# Shaping a minibinder against a Noviherbaspirillum thioesterase

The target, a thioesterase from Noviherbaspirillum: MEKNVYQYQYTVSWSDLDANVHMRNTGYLDYAAQTRFMYLKESGFTPADFKEAGIGPVIFSEQIAYHKEFHFLENFSVTMELGGLSEDGAKFIMVNRFYKADGRLAAEVATRGAWFNLADRRVGPPPQALNDALLRLPRTENFETL

The 67-residue starting binder: GFTSATLRQERFREDGKPRARVRLSATDEDGETYTLTFEGPAEPILAWAADLSPSSVMEIIRDHLNN

Predicted complex (target, then binder):
Amino acid sequence: MEKNVYQYQYTVSWSDLDANVHMRNTGYLDYAAQTRFMYLKESGFTPADFKEAGIGPVIFSEQIAYHKEFHFLENFSVTMELGGLSEDGAKFIMVNRFYKADGRLAAEVATRGAWFNLADRRVGPPPQALNDALLRLPRTENFETL
Amino acid sequence: GFTSATLRQERFREDGKPRARVRLSATDEDGETYTLTFEGPAEPILAWAADLSPSSVMEIIRDHLNN
């Protein structure tokens, strides 16, 4: 399939592994978060922009679906896709898919959250630049209007 | 044996205290899915879940089914 694929390359690090030498849950969550922030930075909404706007994400839940293990020093890639968005853009589902070097899908992380204004402590619509960055993402086949 | 596994974690508040719920699932060759739910104070529950892996999720569920 030929489309714009937002993805980032990684190598399993010693600190990602559990006692059985397999990537542990926090490793999947951390790479997913890294991928999301790298995408936003490259799309023009940097950590400094989050600070200036006085907003941050609030995460309600994460789900990790596992199909294949990752091992020490294995190369892999993580994609960035949009799984859901509310009409005002305040609530989101971001999806990160983990691929083996040979292209097999190994895992999927779905993150449900919202943009939170730090000063008034309320969920609300994001700045237009942030919303535009999300709208440029490819959508999952089961995309939800939240 | 199990062909796939899922971990879901949720954060919520109960009586003003932060809590979390972790659901572990594993699916066998026949498509049957087995789920265990763990709930408690957010910090220890999420710290426990952070150290799990796909194989430990499957092991936890397998041990439950054998008891």
């Amino acid at each position: 399939m030929e489309k714009n694929v937002y993805q980032y390359q990684y190598t399993v690090s010693w600190s990602d592994l559990d006692a059985n030498v397999h990537m542990r849950n926090t490793g999947y969550l951390d790479y997913a978060a890294q991928t999301r922030f790298m995408y936003l930075k490259e799309s023009g909404f940097t950590p400094a922009d989050f600070k200036e706007a006085g907003i941050g994400p609030v995460i309600f839940s994460e789900q990790i679906a596992y199909h294949k293990e990752f091992h020490f020093l294995e190369n892999f890639s993580v994609t960035m896709e949009l799984g859901g968005l509310s009409e005002d853009g305040a609530k989101f589902i971001m999806v990160n898919r983990f691929y083996k070097a040979d292209g097999r899908l190994a895992a999927e992380v779905a993150t449900r959250g919202a943009w939170f204004n730090l000063a008034d402590r309320r969920v609300g619509p994001p700045p237009q630049a942030l919303n535009d960055a999300l709208l440029r993402l490819p959508r999952t086949e089961n995309f939800e209007t939240l | 044996g199990f062909t796939s596994a899922t971990l879901r974690q949720e954060r919520f508040r109960e009586d003003g205290k932060p809590r979390a719920r972790v659901r572990l699932s594993a699916t066998d060759e026949d498509g049957e899915t087995y789920t265990l739910t763990f709930e408690g104070p957010a910090e220890p529950i999420l710290a426990w879940a952070a150290d799990l892996s796909p194989s430990s999720v499957m092991e936890i569920i397998r041990d439950h089914l054998n008891n």

The site centres on the target strand from Ile59 to Tyr66, which pairs with the binder's first strand. Nearby, the end of the binder's first helix, a short loop and the start of its second helix meet target Asp18, His22, Arg24, Asn25, Thr26 and Glu69.

All structures and outcomes here come from computation, not experiment. Each step swaps binder residues in the working design, the best so far, and is judged against it.

## Ala50 to Gly, Asp51 to Glu

Problem: Do Ala50 to Gly and Asp51 to Glu strengthen the binder's hold?

Solution: Yes, predicted binding strengthens. At the first helix's end, Gly50 keeps its backbone hydrogen bond to target Thr26 and adds bonding to Thr26 and Asn25, perhaps because glycine lets the backbone approach closely. The longer Glu51 retains the salt bridge to target Arg24 and now also lies against it. Both swaps enter the working design.

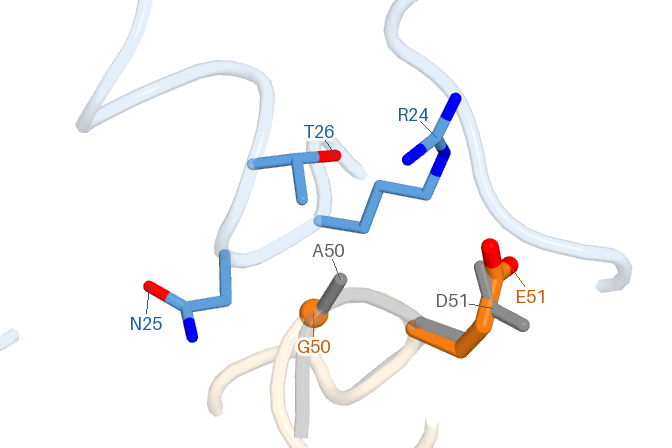
Ala50 to Gly and Asp51 to Glu, with old side chains gray, new ones orange, and target Arg24, Asn25 and Thr26 blue. Here and below, any dashes link polar atoms that lie close in one sampled model; the text counts only contacts that most of the models share.

## Ala5 to Val, Leu7 to Ile, Glu51 to His, Pro54 to Asn

Problem: Gain, loss or no change from these four swaps?

Solution: A predicted loss. Val5 and Ile7 gain contact with target Tyr66, and Asn54 hydrogen-bonds to target Glu69. However, His51 gives up the salt bridge to target Arg24, a plausible cost.

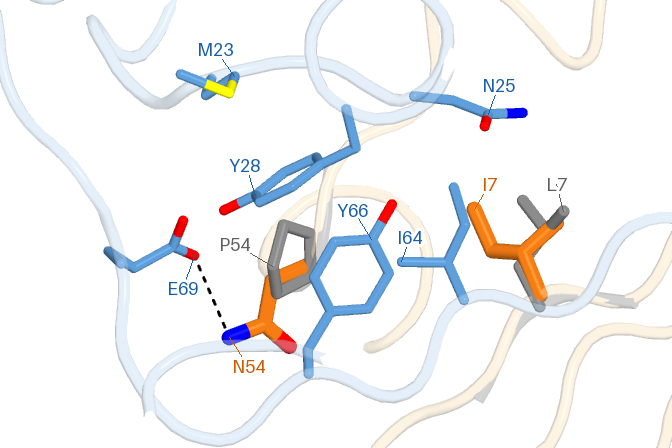
Leu7 to Ile and Pro54 to Asn near target Asn25, Tyr66 and Glu69.

## Ala5 to Phe, Leu7 to Glu, Glu10 to Lys, Ser53 to Tyr

Problem: Do these swaps make a better or a worse binder?

Solution: A far worse one, by prediction, with no reliable placement on the target. Glu7 may put a charge where leucine met target Asn25, and Tyr53 may be too bulky for serine's spot beside target Asp18.

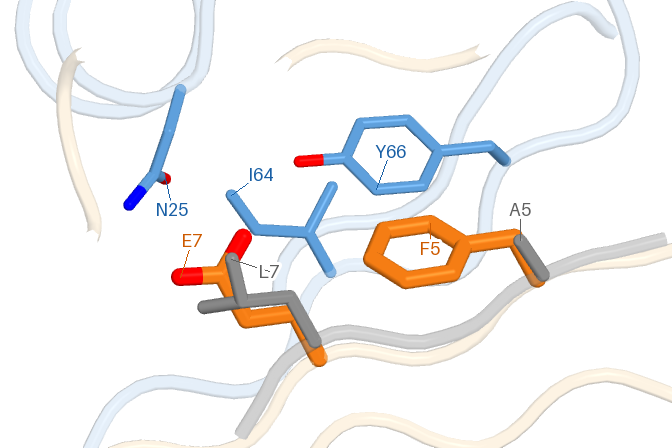
Leu7 to Glu and Ala5 to Phe, overlaid on the earlier pose by target Asn25, Ile64 and Tyr66.

## Leu7 to Ile, Ser56 to Glu

Problem: Is the interaction likely to be reinforced by Leu7 to Ile and Ser56 to Glu?

Solution: No, it is predicted to be undermined. Ile7 again reaches target Tyr66, while binder Gly50 loses its bond to target Asn25. In the second helix, Ser56 only grazed target Asp18, and Glu56 brings a negative charge near that acid, probably causing repulsion.

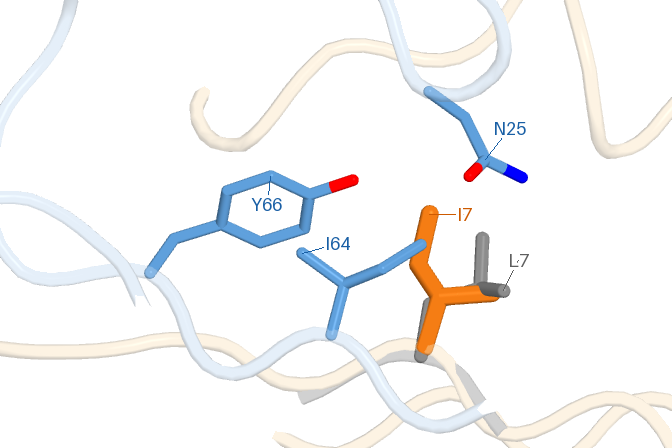
Leu7 to Ile among target Asn25, Ile64 and Tyr66.

## Ala5 to Asn, Leu52 to Phe

Problem: Is the variant with Ala5 to Asn and Leu52 to Phe affinity-enhancing, affinity-reducing or neutral?

Solution: Affinity-reducing, as modelled. Asn5 keeps its backbone bond to target Tyr66 and adds contact there, while Phe52 keeps the loop's backbone bond to target Asn25. These contacts do not explain the loss.

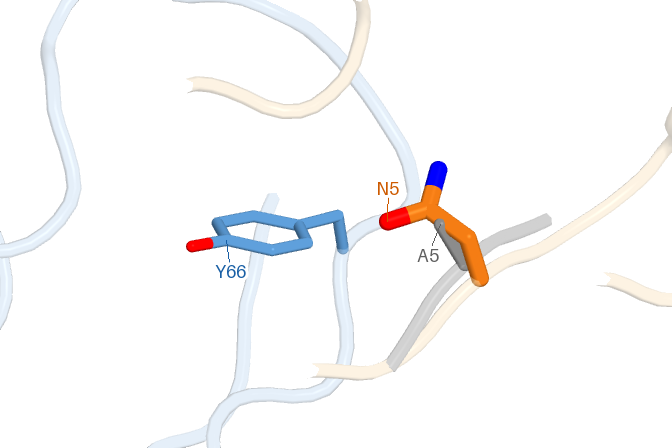
Ala5 to Asn beside target Tyr66.

## Thr6 to Phe, Arg11 to Ser

Problem: What verdict do Thr6 to Phe and Arg11 to Ser earn?

Solution: Strongly unfavourable; predicted binding falls far, and the binder docks differently. Position 6 leaves target Gln63 for the stretch from Ile59 to Glu62. Ser11 pairs with target Ile64 and Tyr66 instead of Phe60. Arginine's lost salt bridge to target Glu62 may have helped align the strands.

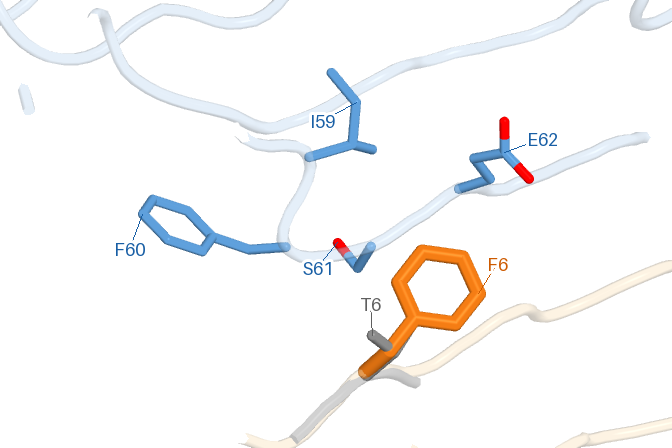
Thr6 to Phe by target Ile59 to Glu62, with the old binder overlaid on the new pose.

## Thr6 to Val, Pro54 to Met

Problem: Do Thr6 to Val and Pro54 to Met tighten the binder's grip?

Solution: Yes, predicted binding strengthens greatly. Val6, shaped like threonine but nonpolar, touches target Ala65 as well as Gln63. Proline met target Tyr66 and Glu69, and the flexible Met54 extends this to His67 and Lys68. The broader packing seems to outweigh the loss of binder Gly50's bond to target Asn25. Both swaps are carried forward.

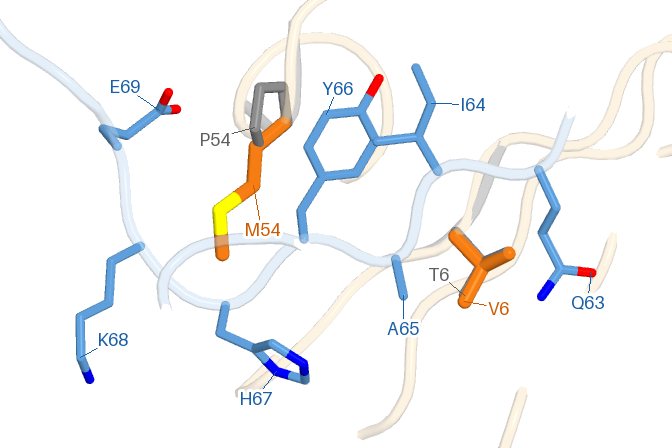
Pro54 to Met and Thr6 to Val along target Gln63 to Glu69.

## Gln9 to His, Leu52 to Gln

Problem: Gain, loss or no change from Gln9 to His and Leu52 to Gln?

Solution: A computed loss. Gln9's side chain hydrogen-bonded to target Asn25 and Glu62. His9 keeps the strand pairing but drops that bridge, which may be the cost. Gln52 bonds to target Asn25 through its backbone, as leucine did.

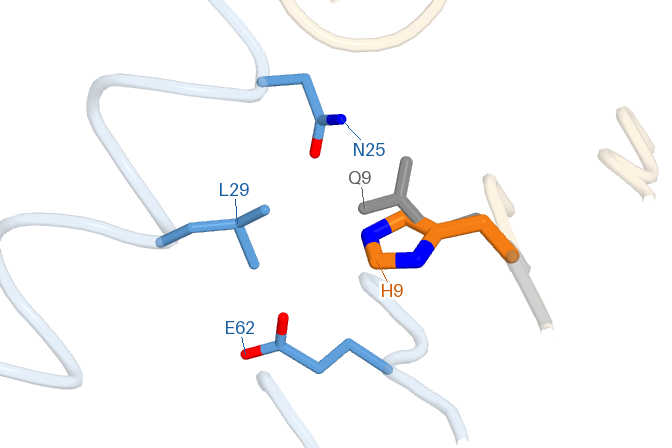
Gln9 to His near target Asn25, Leu29 and Glu62.

## Val6 to Leu, Gln9 to Arg, Arg11 to Phe, Met54 to Ile

Problem: Would you judge this variant a better or a worse binder?

Solution: Far worse, by prediction. Arg9 gains a salt bridge to target Glu62 but loses the bond to Asn25, and Phe11 trades its own Glu62 bridge for packing along the target strand. Leu6 loses target Ala65, and Ile54 loses target Lys68, so the damage may be shared.

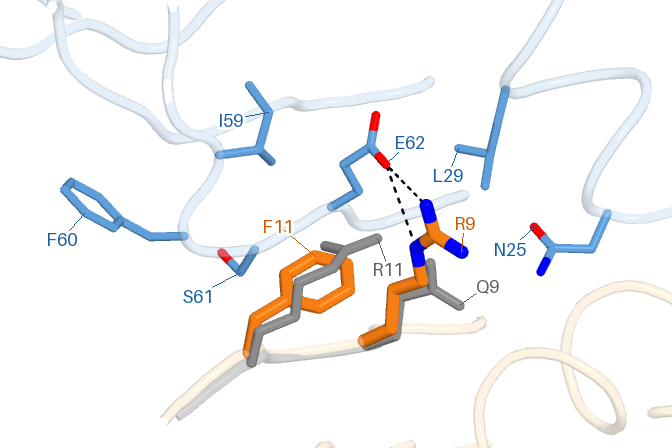
Gln9 to Arg and Arg11 to Phe near target Leu29, Phe60 and Glu62.

## Gln9 to Asn, Ala49 to Tyr

Problem: Are Gln9 to Asn and Ala49 to Tyr likely to reinforce the interaction?

Solution: No, it is predicted to be badly undermined. The shorter Asn9 bonds to target Glu62 but misses Asn25. Tyr49 presses against target Asn25 and Leu29 and bonds to Glu62's backbone. Its bulk may shift the binder, since Gly50 and Ser55 lose bonds to target Thr26 and His22, respectively.

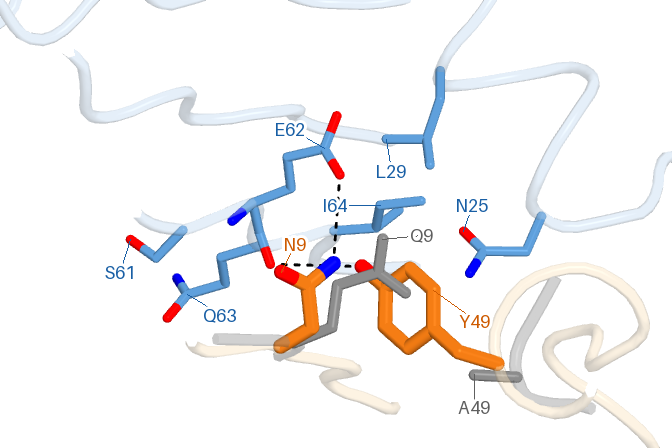
Gln9 to Asn and Ala49 to Tyr near target Asn25, Leu29 and Glu62.

## Leu7 to Ala, Ala49 to Ile

Problem: Are Leu7 to Ala and Ala49 to Ile together affinity-enhancing, affinity-reducing or neutral?

Solution: Neutral in the model, so the working design stands. Ala7 keeps its backbone bond to target Ile64 but loses contact with Asn25 and Tyr66. Ile49 only brushes target Asn25, where alanine's backbone bonded. Why this costs nothing evident is unclear.

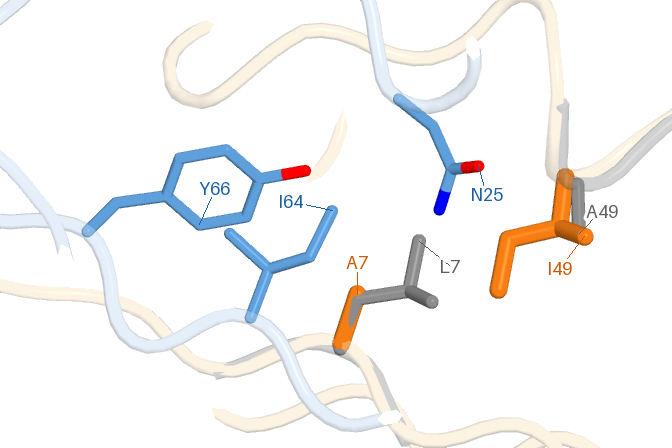
Leu7 to Ala and Ala49 to Ile near target Asn25, Ile64 and Tyr66.

## Leu7 to Asn, Ser53 to Asn

Problem: What is the verdict on Leu7 to Asn and Ser53 to Asn?

Solution: Strongly unfavourable; predicted binding drops sharply, and no dependable pose emerges. A polar amide may suit leucine's place against target Tyr66 poorly, and Asn53 may not reproduce serine's fit against target Asp18 and His22.

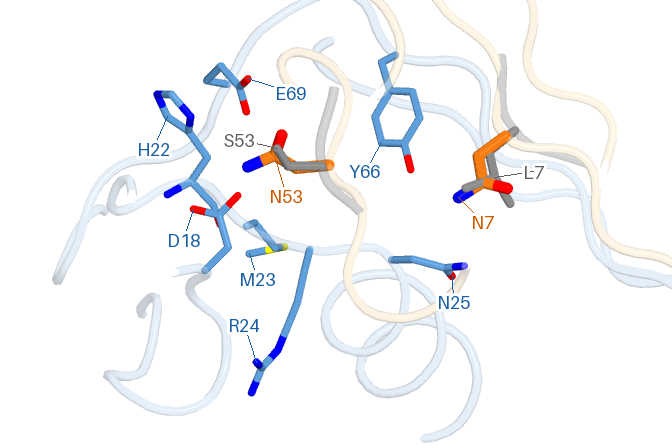
Leu7 to Asn and Ser53 to Asn, overlaid on the earlier pose near target Asp18, His22 and Tyr66.

## Glu10 to Ile, Ser55 to His

Problem: Do Glu10 to Ile and Ser55 to His strengthen the hold on the target?

Solution: No, predicted binding stays roughly level, and neither is kept. Ile10 rests on target Ser61 as glutamate did, suggesting that charge matters little there. His55 exchanges a hydrogen bond to target His22 for packing and retains the backbone bond to Glu69.

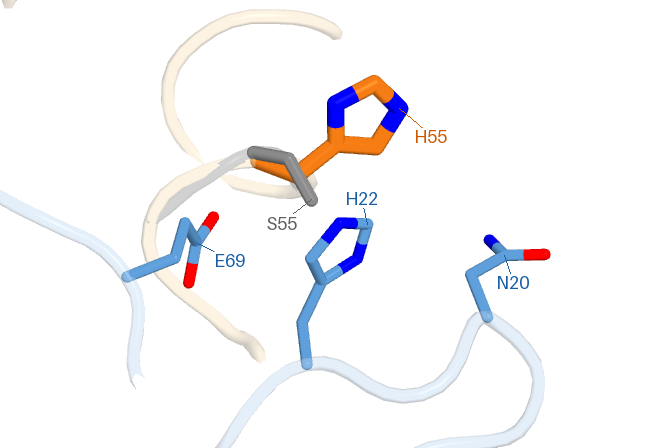
Ser55 to His near target Asn20, His22 and Glu69.

## Val6 to Ile, Gln9 to Asn, Leu52 to Phe, Met54 to Phe

Problem: Gain, loss or no change from this set?

Solution: A modelled loss. Ile6, Phe52 and Phe54 keep their predecessors' target partners, and binder Ser56 gains a bond to target Asp18. Asn9 again falls short of target Asn25, a possible cause.

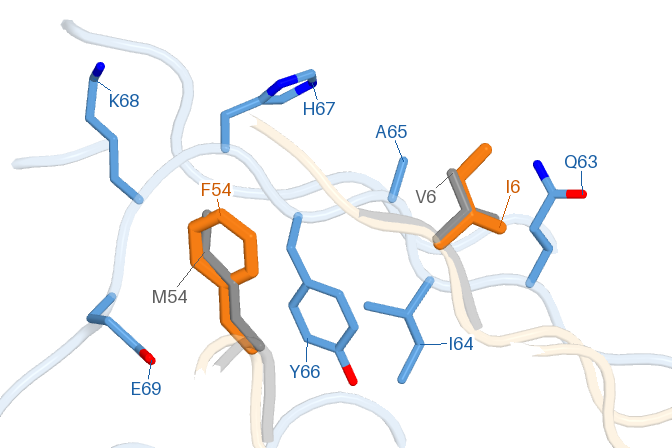
Met54 to Phe and Val6 to Ile along target Gln63 to Glu69.

## Ala5 to Glu, Leu7 to Val, Gln9 to Thr, Gly50 to Leu

Problem: Is the binder better or worse with these changes?

Solution: Far worse in the prediction, which cannot place it with confidence. Val7 and Thr9 shorten side chains that reached target Asn25, and Leu50 may crowd the backbone contact with target Thr26. No single swap can be blamed.

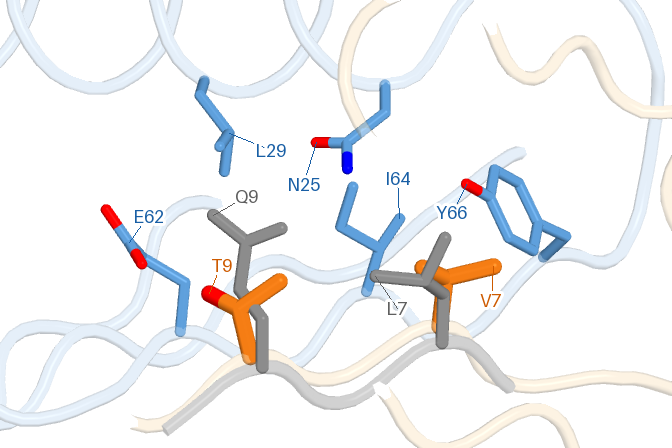
Leu7 to Val and Gln9 to Thr, overlaid on the earlier pose near target Asn25, Glu62 and Tyr66.

## Val6 to Arg, Ser53 to Leu

Problem: Should Val6 to Arg and Ser53 to Leu reinforce the interaction?

Solution: No, it is expected to weaken greatly. Arg6 still touches target Gln63 and Ala65. Leu53 lies against target Asn20, His22 and Arg24 but cannot make serine's bond to Asp18, and binder Ser55 loses its bond to His22. This polar patch seems to prefer a small hydroxyl side chain.

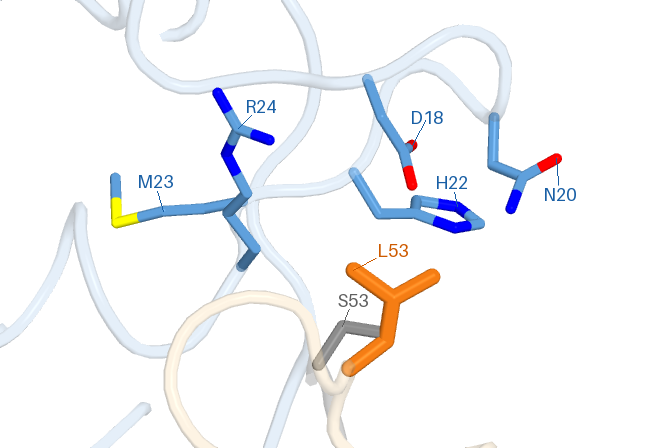
Ser53 to Leu among target Asp18, Asn20, His22 and Arg24.

## Arg8 to Leu, Met54 to Lys, Glu59 to Arg, His64 to Arg

Problem: Is this variant affinity-enhancing, affinity-reducing or neutral?

Solution: Neutral, as computed, and it is not adopted. Leu8 stays against target Gln63 and removes a positive charge near target Arg112. Lys54 loses target Lys68 but hydrogen-bonds to His67's backbone. Binder Arg59 only skims target Asn20, and binder Arg64 makes no lasting contact.

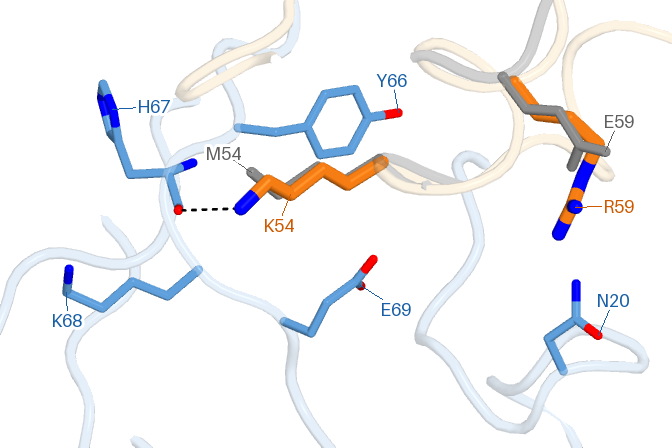
Met54 to Lys and Glu59 to Arg near target Asn20, His67 and Lys68.

## Leu7 to Phe, Arg8 to Leu, Asp15 to Asn, His64 to Arg

Problem: What verdict would you give this combination?

Solution: Favourable; predicted binding goes up. Phe7 adds packing against target Ile64 to leucine's contacts with Asn25 and Tyr66, and Leu8 again removes the charge near target Arg112. Binder Gln9 loses its bond to target Asn25, while Gly50 regains that partner and sheds some bonding to Thr26. Binder Asn15 and Arg64 make no lasting contact, so the aromatic ring is a plausible, though unproven, source of the gain. All four swaps are kept.

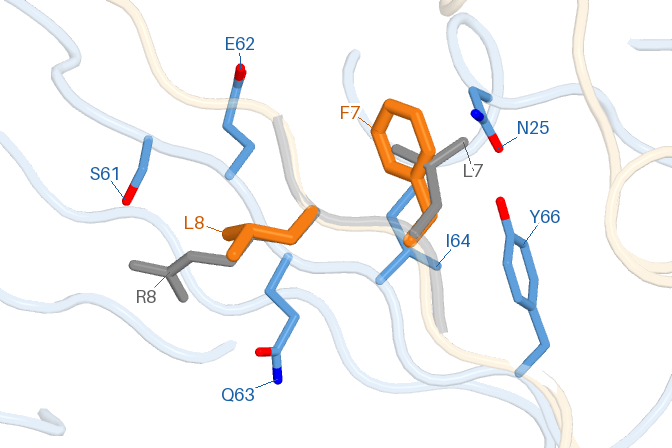
Leu7 to Phe and Arg8 to Leu near target Asn25, Gln63, Ile64 and Tyr66.

## Ala5 to Gln, Met54 to Arg

Problem: Do Ala5 to Gln and Met54 to Arg strengthen the binder's hold?

Solution: No, predicted binding gets much weaker. Both positions leaned on target Tyr66, and neither now holds steady contact with the target. Binder Val6 also loses target Ala65, and Ser55 its bond to target Glu69, suggesting that this end of the interface comes loose.

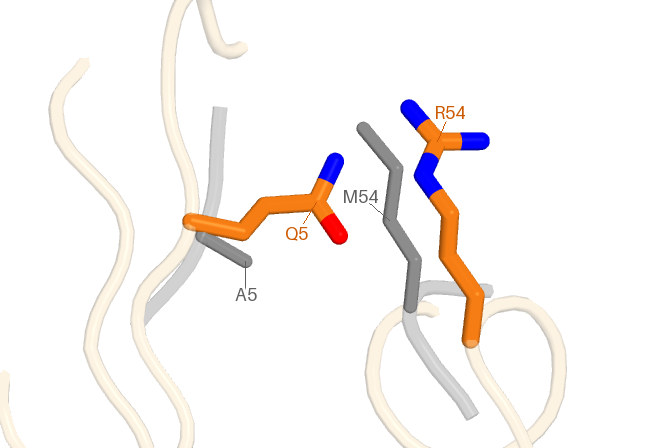
Met54 to Arg and Ala5 to Gln, with the old binder overlaid on the new pose and no target residue close enough to draw.

## What the target wants

The best design, predicted to bind far better than the start: GFTSAVFLQERFRENGKPRARVRLSATDEDGETYTLTFEGPAEPILAWAGELSMSSVMEIIRDRLNN

It carries Val6, Phe7, Leu8, Asn15, Gly50, Glu51, Met54 and Arg64, and its interface is modelled with confidence.

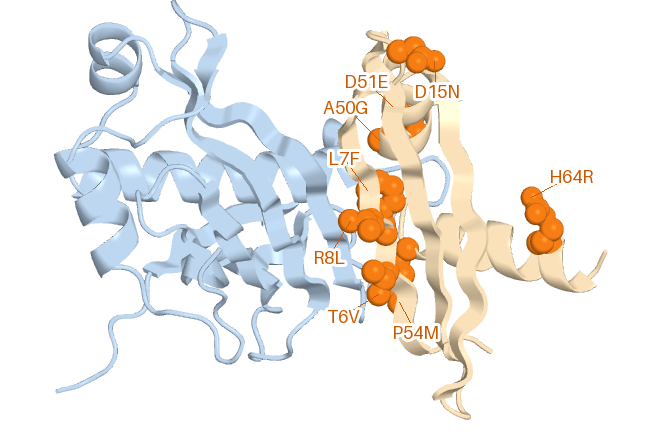
The final complex, with the target pale blue, the binder pale orange and changed side chains as orange spheres.

Because swaps came in groups, each preference is an inference. The predictions favour a binder strand whose positions 5, 7, 9 and 11 pair with target Tyr66, Ile64, Glu62 and Phe60. Along it, they favour a small Ala5, a compact nonpolar Val6 over target Gln63 and Ala65, and an aromatic Phe7 against target Asn25, Ile64 and Tyr66. Leu8 avoids a like charge near target Arg112, while Gln9 and Arg11 supply a hydrogen bond and a salt bridge to target Glu62.

Beyond the strand, they favour Gly50 against target Asn25 and Thr26, an acidic Glu51 for target Arg24, a small Ser53 bonding to target Asp18, and a flexible Met54 across target Tyr66 to Glu69. Binder positions 10 and 55 appear more tolerant.

The predictions disfavour polar or beta-branched side chains at binder position 7, tyrosine at 49, and added negative charge near target Asp18. Every variant that replaces binder Ala5, Gln9, Arg11, Leu52 or Ser53 also fares worse, so the predictions favour leaving those in place.